The nanobody covers a surface built mostly from loops on a Pseudomonas DUF2158 domain-containing protein. A glycine-rich loop with exposed aliphatic side chains lies near a second loop rich in lysine and arginine. Structures and outcomes here are all computed, so every statement about binding is a prediction and none is a measurement.

Target sequence: MNRKFKKGDVVTFVKGQVVRKSKSGKVVNDGQQMTVGDPGPINLGGHVGAVHLPDNFVDMVGCTWTDTNGKRALAKFLESELHLSSV

Starting nanobody: QVQLQESGGGLVQPGGSLRLSCAASGSIFSINIYGWYRQAPGKQREQVATIYGDGRTSYADSVKGRFTISRDNAKNTVYLQMNSLKPEDTAVYYCNAVYVDRDGERGESWGQGTQVTVSS

Modelled complex:
């Protein structure tokens, strides 16, 4: 199956049931435009100390944008929370 | 950043029952593993029960058949039903979780513990 998004796509966050935050902890508002940096899928498996979580590839993408303070922000989103932005 | 809070500890007579609860809160994508551990004075912390995301469980030999671990994913809560309690079950019981947060970052958290005392 093809990925829903590719690196460089401009996408818009669609308000969902779950609040999303940037890596710095600021709330991501409905309608926020972002650029896809990591098109995914993202592997949630791996090591936590001595514990090994099995591979779990999920339909998440890494996105970047410039926040209201002019700083670069980064967060991960489910593909279902994003739409390609209108041209 | 996932936080864990235990409850349900207390004083109980031998042969009695208690149900421990542990609620997870914070930036949660999934809780992959919950565990209950205990530490009696002067002893090392030991695994009591573990429950995985697929529902598989594991128990220490000393509690098999008496304790049951379960989880409610809608509430992000794990439980330990403790039946047929014995004085040797006296300990502080700790909740543990291995999780993935909303940024896809893996982590481990511990609760502060709840005292269980089994005494005549």
């Amino acid at each position: 199956m093809n990925r829903k998004f590719k690196k460089g796509d401009v996408v818009t966050f669609v308000k969902g049931q779950v609040v999303r935050k940037s890596k710095s902890g600021k709330v991501v508002n409905d309608g926020q435009q972002m650029t896809v940096g990591d098109p995914g899928p993202i592997n949630l498996g791996g090591h936590v100390g001595a514990v090994h979580l099995p591979d779990n590839f999920v339909d998440m993408v890494g996105c970047t944008w410039t926040d209201t303070n002019g700083k670069r922000a980064l967060a991960k989103f489910l593909e279902s929370e994003l739409h390609l932005s209108s041209v | 950043q996932v936080q864990l809070q235990e409850s349900g500890g207390g004083l109980v007579q031998p042969g009695g029952s208690l149900r421990l609860s542990c609620a997870a809160s914070g930036s949660i994508f999934s809780i992959n593993i919950y565990g209950w551990y205990r530490q009696a004075p002067g002893k090392q912390r030991e695994q009591v029960a573990t429950i995985y995301g697929d529902g598989r469980t594991s128990y220490a030999d000393s509690v098999k058949g008496r304790f049951t671990i379960s989880r409610d994913n809608a509430k992000n809560t794990v439980y330990l039903q403790m039946n047929s309690l014995k004085p040797e079950d006296t300990a502080v019981y700790y909740c543990n979780a291995v999780y993935v947060d909303r940024d896809g970052e893996r982590g481990e958290s511990w609760g502060q513990g709840t005292q269980v005392t089994v005494s005549s």

Numbering is sequential along each chain, without an antibody scheme. At the start, the binder's CDR1 rests on target L44, L53 and M60. In CDR3, V98 and V100 cover nonpolar side chains, R102 lies near the like charge of target R20, and R106 hydrogen-bonds to the backbone of target G45 and H47. Each variant is made from, and compared with, the best design so far, called the reference.

## Variant 1: positions 28 and 100

With I to T at position 28 and V to P at position 100, the modelled interface improves. Position 28, in CDR1, has no stable contact either way, and proline lies against target L44 as valine did. The pose shifts, however: binder I33 gains target L44 and N56, and framework Y37 gains target V48, while F29, N32 and V98 give up some packing. Proline may stiffen CDR3 in a useful shape, though neither mutation is tested alone. This becomes the reference.

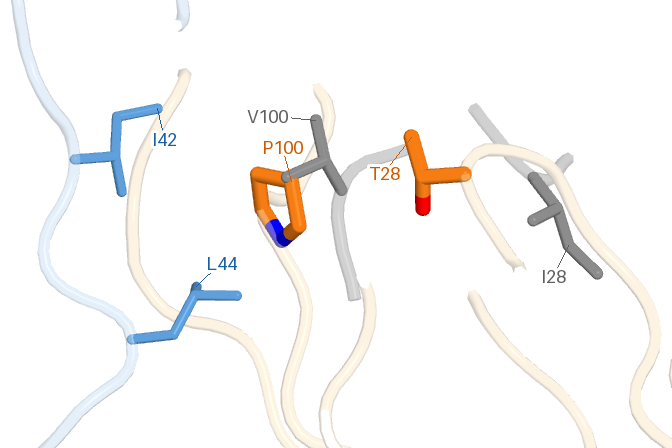
V to P at 100 and I to T at 28 near target I42 and L44, with the old binder laid onto the new pose, old side chains gray, new ones orange and target residues blue. The close-ups each come from a single predicted structure, whose polar contacts are dashed; a bond that most other predictions lack is treated as absent in the text.

## Variant 2: positions 103 and 104

Changing D to L at position 103 and G to M at position 104 is predicted to weaken binding greatly. Binder D103 forms a salt bridge with target K23, whereas leucine only lies against target S22, and methionine adds no firm contact. R106 also loses its hydrogen bond to the target's L44 backbone. Nonpolar side chains seem poorly matched to this basic patch.

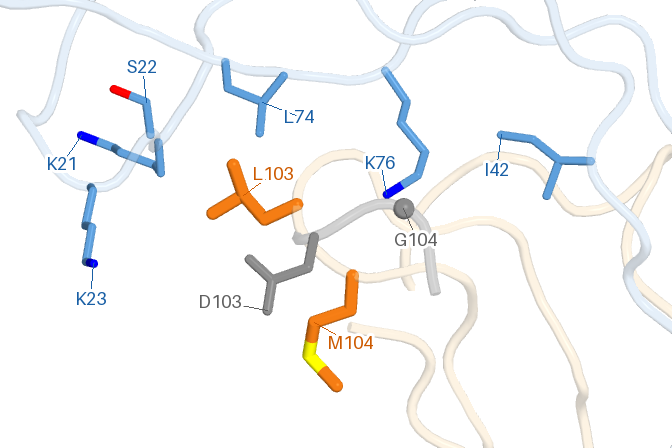
D to L at 103 and G to M at 104, beside target S22, K23, I42 and K76.

## Variant 3: positions 102 and 106

The modelled interface deteriorates sharply with R to Y at position 102 and R to M at position 106, and no reliable pose emerges. Binder R102 only grazes target K23 and K76, but R106 hydrogen-bonds to the backbone of target L44, G45 and H47. Methionine has no side-chain donors to replace those bonds, a plausible cause, although the tyrosine may contribute.

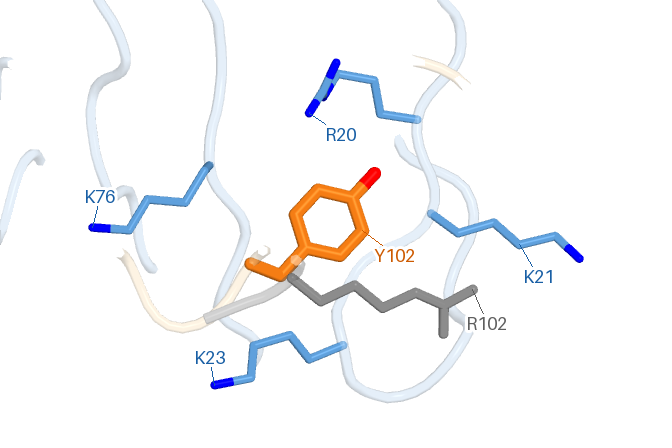
R to Y at 102, laid onto the reference pose near target R20, K21, K23 and K76.

## Variant 4: positions 99, 103 and 106

Y to M at position 99, D to G at position 103 and R to K at position 106 together are predicted to weaken binding severely. The binder has no dependable placement. Its Y99 hardly touches target L44, but glycine removes the salt bridge to target K23. Lysine keeps the charge at 106 without arginine's broad array of hydrogen-bond donors. Any of the three could matter.

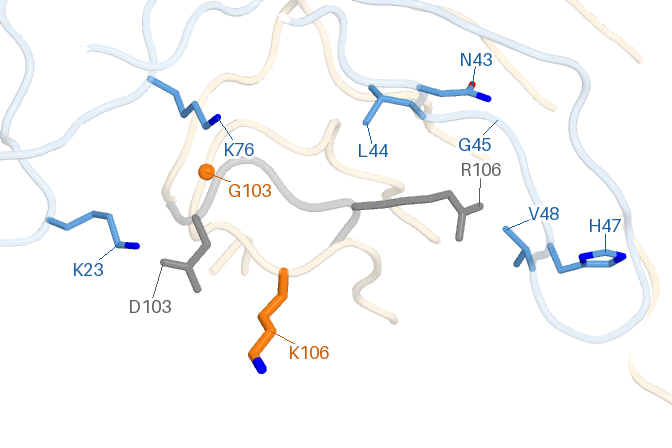
R to K at 106 and D to G at 103, laid onto the reference pose by target K23, L44, G45 and H47.

## Variant 5: positions 102 and 107

R to E at position 102, with G to A at position 107, is predicted to strengthen binding. Position 107 makes no steady contact before or after. The backbone of binder E102 hydrogen-bonds to target R20, and salt bridges appear from binder D101 to target K23 and from binder E105 to target K76. Removing a positive charge may help CDR3 settle against these basic residues. In CDR2, R56 gains a hydrogen bond to the target's D55 backbone. Both mutations are carried forward.

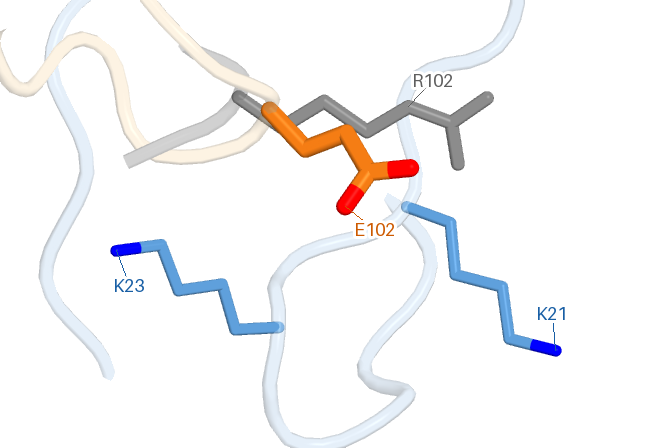
R to E at 102 near target K21 and K23, with the old binder laid onto the new pose.

## Variant 6: positions 52, 56 and 105

After Y to H at position 52, R to T at position 56 and E to S at position 105, the modelled interface deteriorates. Histidine keeps the tyrosine's contact with target N56 but loses P54, and threonine no longer reaches target D55. Serine gives up the salt bridge to target K76, and binder D101 loses its own to target K23. These losses probably add up.

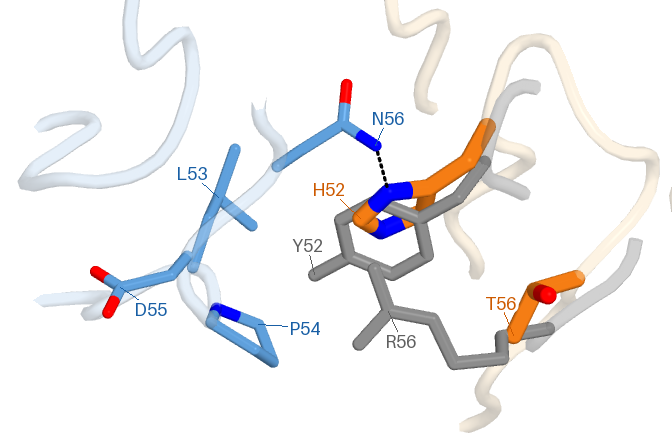
Y to H at 52 and R to T at 56, beside target L53, P54, D55 and N56.

## Variant 7: positions 34, 53 and 98

The modelled interface improves with Y to M at position 34, G to L at position 53 and V to I at position 98. The first two have no lasting target contact before or after. Isoleucine, one carbon larger than valine, keeps target L44 and adds V48, perhaps filling this nonpolar patch better. Binder F29 gains target M60 and L78, and N32 gains target L44, while Y52 and R56 loosen their hold. The credit cannot be divided, and all three mutations enter the reference.

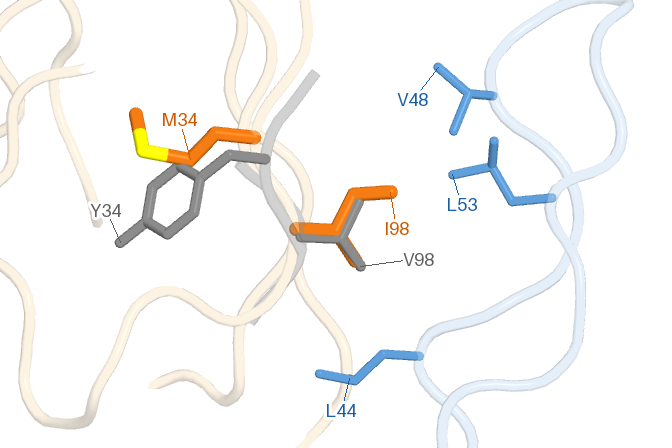
V to I at 98 and Y to M at 34, near target L44, V48 and L53.

## Variant 8: positions 99 and 106

A large loss of binding is predicted for Y to V at position 99 with R to I at position 106. No convincing pose remains. Binder Y99 has little contact to lose, whereas isoleucine cannot supply the bonds that R106 makes to the backbone of target L44, G45 and H47. Their loss is a likely contributor.

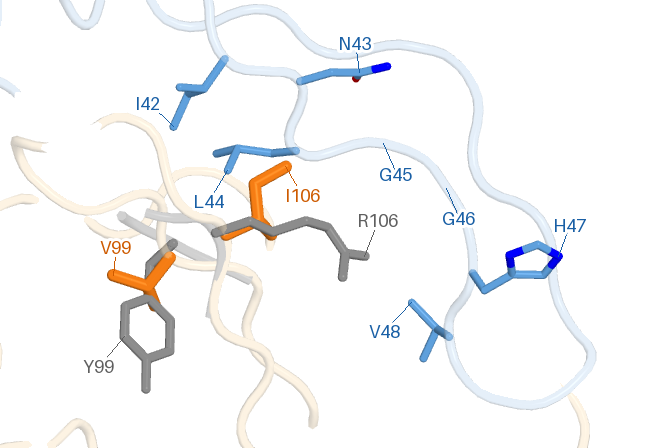
R to I at 106 and Y to V at 99, laid onto the reference pose by target L44, G45 and H47.

## Variant 9: positions 28 and 96

With T to P at position 28 and N to T at position 96, the modelled interface deteriorates markedly. The original residues merely brush target R20 and V48, respectively, and their replacements make no steady contact. Binder F29 loses target M60, possibly because the adjacent proline reshapes CDR1. The contacts do not explain so large a drop.

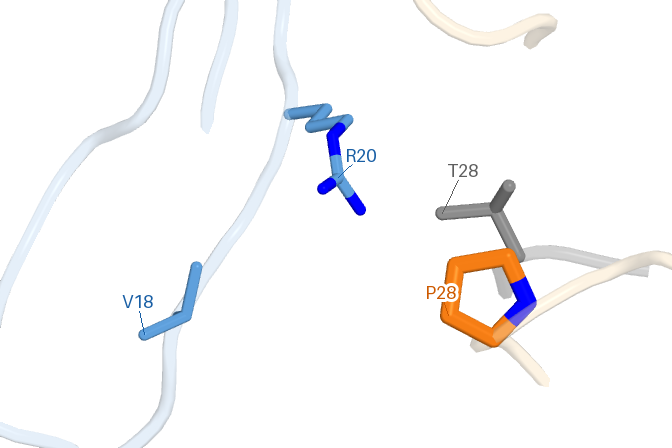
T to P at 28, near target V18 and R20.

## Variant 10: positions 99 and 100

Y to V at position 99 and P to A at position 100 are predicted to weaken binding substantially. Position 99 stays marginal, but alanine keeps little of proline's packing on target I42, L44 and M60. Binder D103 also loses its contact with target S22 and its backbone bond to target K76, and Y37 leaves target V51. The pair may disturb the shape of CDR3.

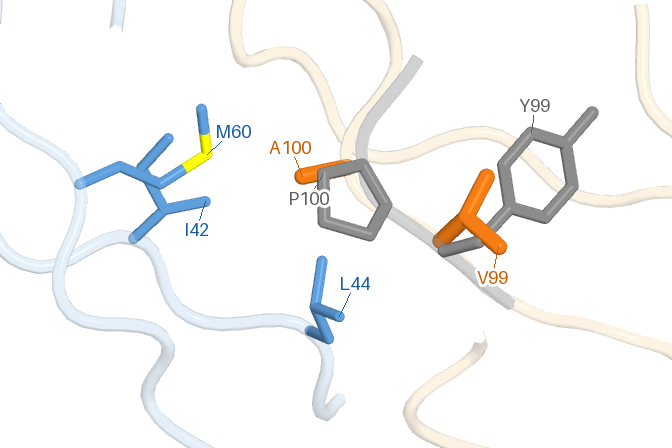
P to A at 100 and Y to V at 99, beside target I42, L44 and M60.

## Variant 11: positions 28 and 106

Combining T to L at position 28 with R to T at position 106 makes the modelled interface deteriorate steeply. The binder's placement becomes uncertain. Its T28 is peripheral, scarcely touching target R20, while threonine at 106 is probably too short to span the target backbone groups that arginine bonds to.

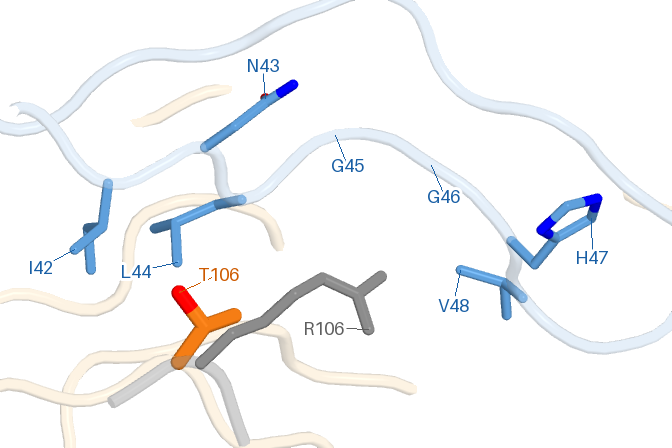
R to T at 106, laid onto the reference pose by target L44, G45, G46 and H47.

## Variant 12: positions 29, 33 and 98

Binding is predicted to weaken drastically with F to L at position 29, I to S at position 33 and I to L at position 98. No trustworthy pose is found. In the reference, F29 covers target R20, M60 and L78, I33 covers target L44, L53 and N56, and I98 covers target L44 and V48. Shrinking two of these side chains and rebranching the third probably removes too much close packing.

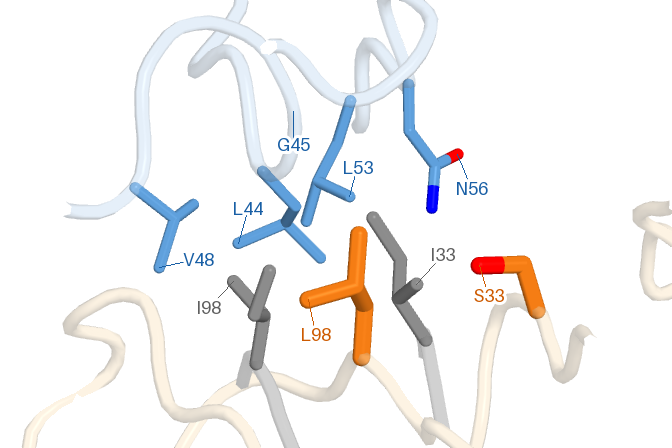
I to L at 98 and I to S at 33, near target L44, V48, L53 and N56.

## Variant 13: positions 56 and 106

For R to L at position 56 with R to P at position 106, the modelled interface deteriorates. Position 56 loses only a faint contact with target N56. Proline lies against target I42 and L44 but makes none of arginine's hydrogen bonds, and binder Y37 and W110 both lose target V48. A pose survives, so arginine is not strictly required for one, but the new packing apparently fails to make up for the losses.

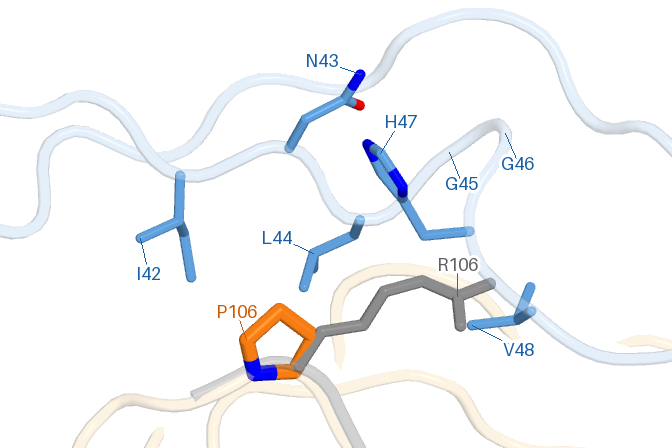
R to P at 106, beside target I42, L44, G45, H47 and V48.

## Variant 14: positions 52, 100 and 105

Y to T at position 52, P to V at position 100 and E to W at position 105 are predicted to weaken binding considerably. Position 52 is marginal in both forms. Valine keeps target L44 and M60 but misses I42, and tryptophan lies against target K76 without glutamate's salt bridge. As in variant 6, losing this charge pair accompanies a decline, without being isolated as its cause.

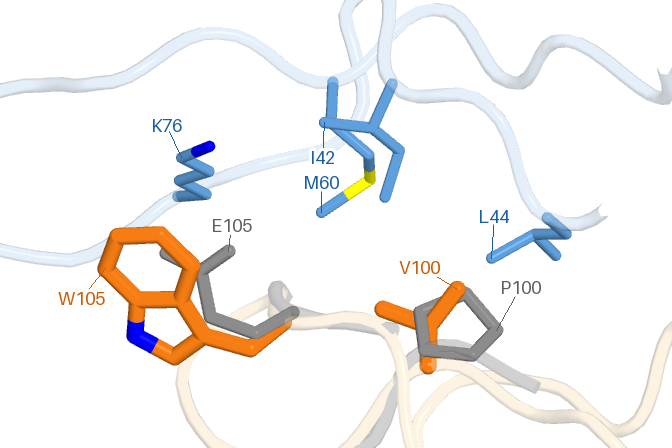
P to V at 100 and E to W at 105, with target I42, L44, M60 and K76.

## Variant 15: positions 100 and 102

The modelled interface is essentially unchanged by P to A at position 100 with E to Q at position 102. Alanine again has only slight contact with target I42, L44 and M60. Where glutamate now only grazes target R20 and K21, glutamine lies against target K23 and bonds to target R20 through its backbone. Either this offsets the lost packing, or much of the decline in variant 10 comes from position 99. The reference stays.

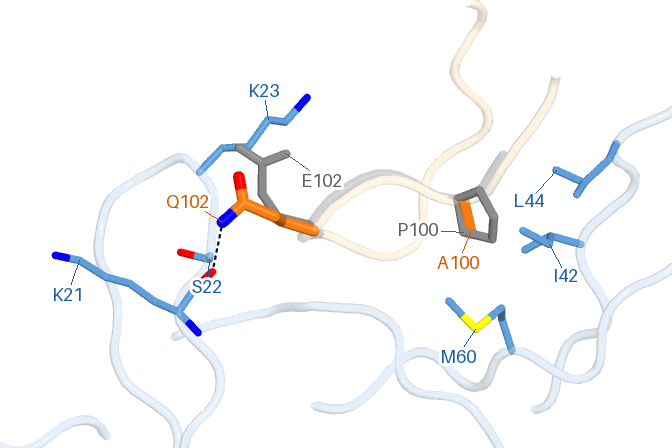
E to Q at 102 and P to A at 100, near target K21, K23, I42, L44 and M60.

## Variant 16: positions 98 and 102

I to F at position 98 with E to W at position 102 is predicted to weaken binding greatly, and leaves no credible pose. Phenylalanine may be too bulky for isoleucine's place against target L44 and V48. Tryptophan puts a large ring where glutamate lightly touches target R20 and K21. Their effects cannot be separated.

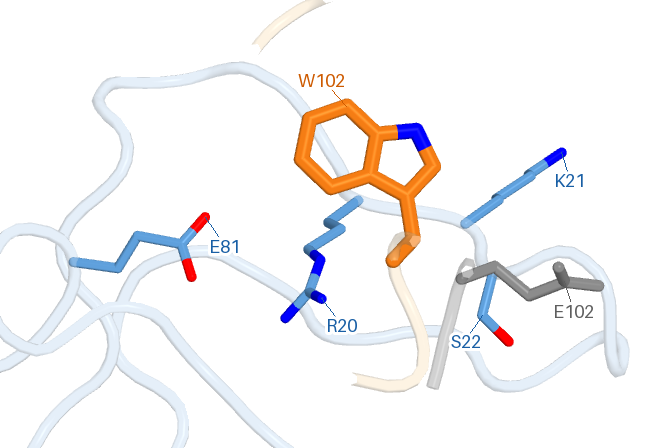
E to W at 102, beside target R20, K21, S22 and E81.

## Variant 17: positions 56 and 102

With R to S at position 56 and E to Y at position 102, the modelled interface deteriorates sharply. Serine loses only a slight touch on target N56. Tyrosine makes many more contacts than glutamate, hydrogen-bonding to target R20 and E81, pairing backbones with K76 and packing against R20, K21, S22 and F77. Meanwhile, binder F29 loses target M60, I33 loses target L53, and I98 loses target V48. The gains at the edge seem to come at the expense of the nonpolar centre.

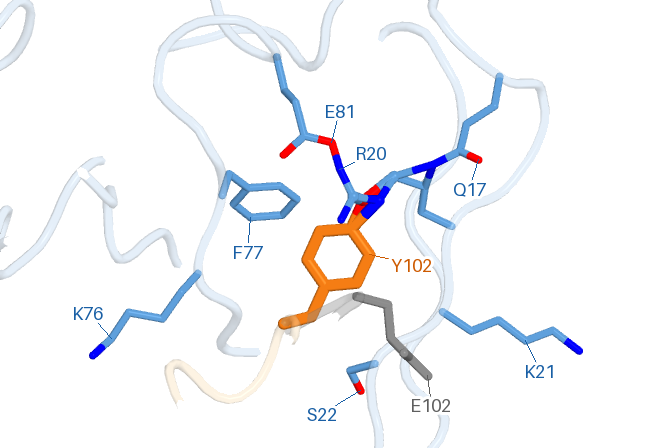
E to Y at 102 among target R20, K21, S22, K76, F77 and E81, with the old binder laid onto the new pose.

## The resulting design

The best design overall is variant 7, which carries T28, M34, L53, I98, P100, E102 and A107. It is predicted to bind much more strongly than the starting nanobody, although its modelled interface is only moderately confident.

Final nanobody: QVQLQESGGGLVQPGGSLRLSCAASGSTFSINIMGWYRQAPGKQREQVATIYLDGRTSYADSVKGRFTISRDNAKNTVYLQMNSLKPEDTAVYYCNAIYPDEDGERAESWGQGTQVTVSS

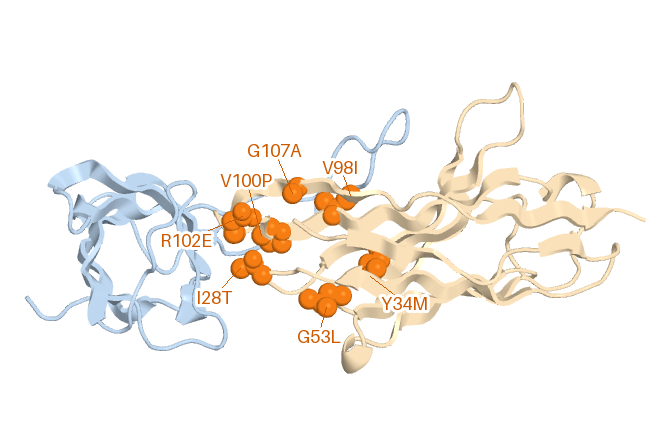
The whole final complex, with the target pale blue, the binder pale orange and side chains that differ from the start as orange spheres.

## What this target wants

The predictions favor close nonpolar packing around target L44, V48 and M60. Binder F29, I33, I98 and P100 supply it, helped by framework Y37 and W110. An aromatic ring at 29 and branched aliphatic side chains at 33 and 98 suit this surface, as does proline at 100, although alanine is tolerated there alongside Q102.

They also favor arginine at binder position 106, bonding to the backbone of target L44, G45 and H47, and acidic residues at 103 and 105, facing target K23 and K76. Glutamate or glutamine suits position 102.

Since every variant combines mutations, the cautions are inferences. The predictions argue against replacing R106, removing the acids at 103 and 105, or putting an aromatic ring at 102. Variants that replace Y99 also fare poorly, despite its slight contact. Above all, avoid gaining contacts at the rim by giving up the nonpolar packing at the centre.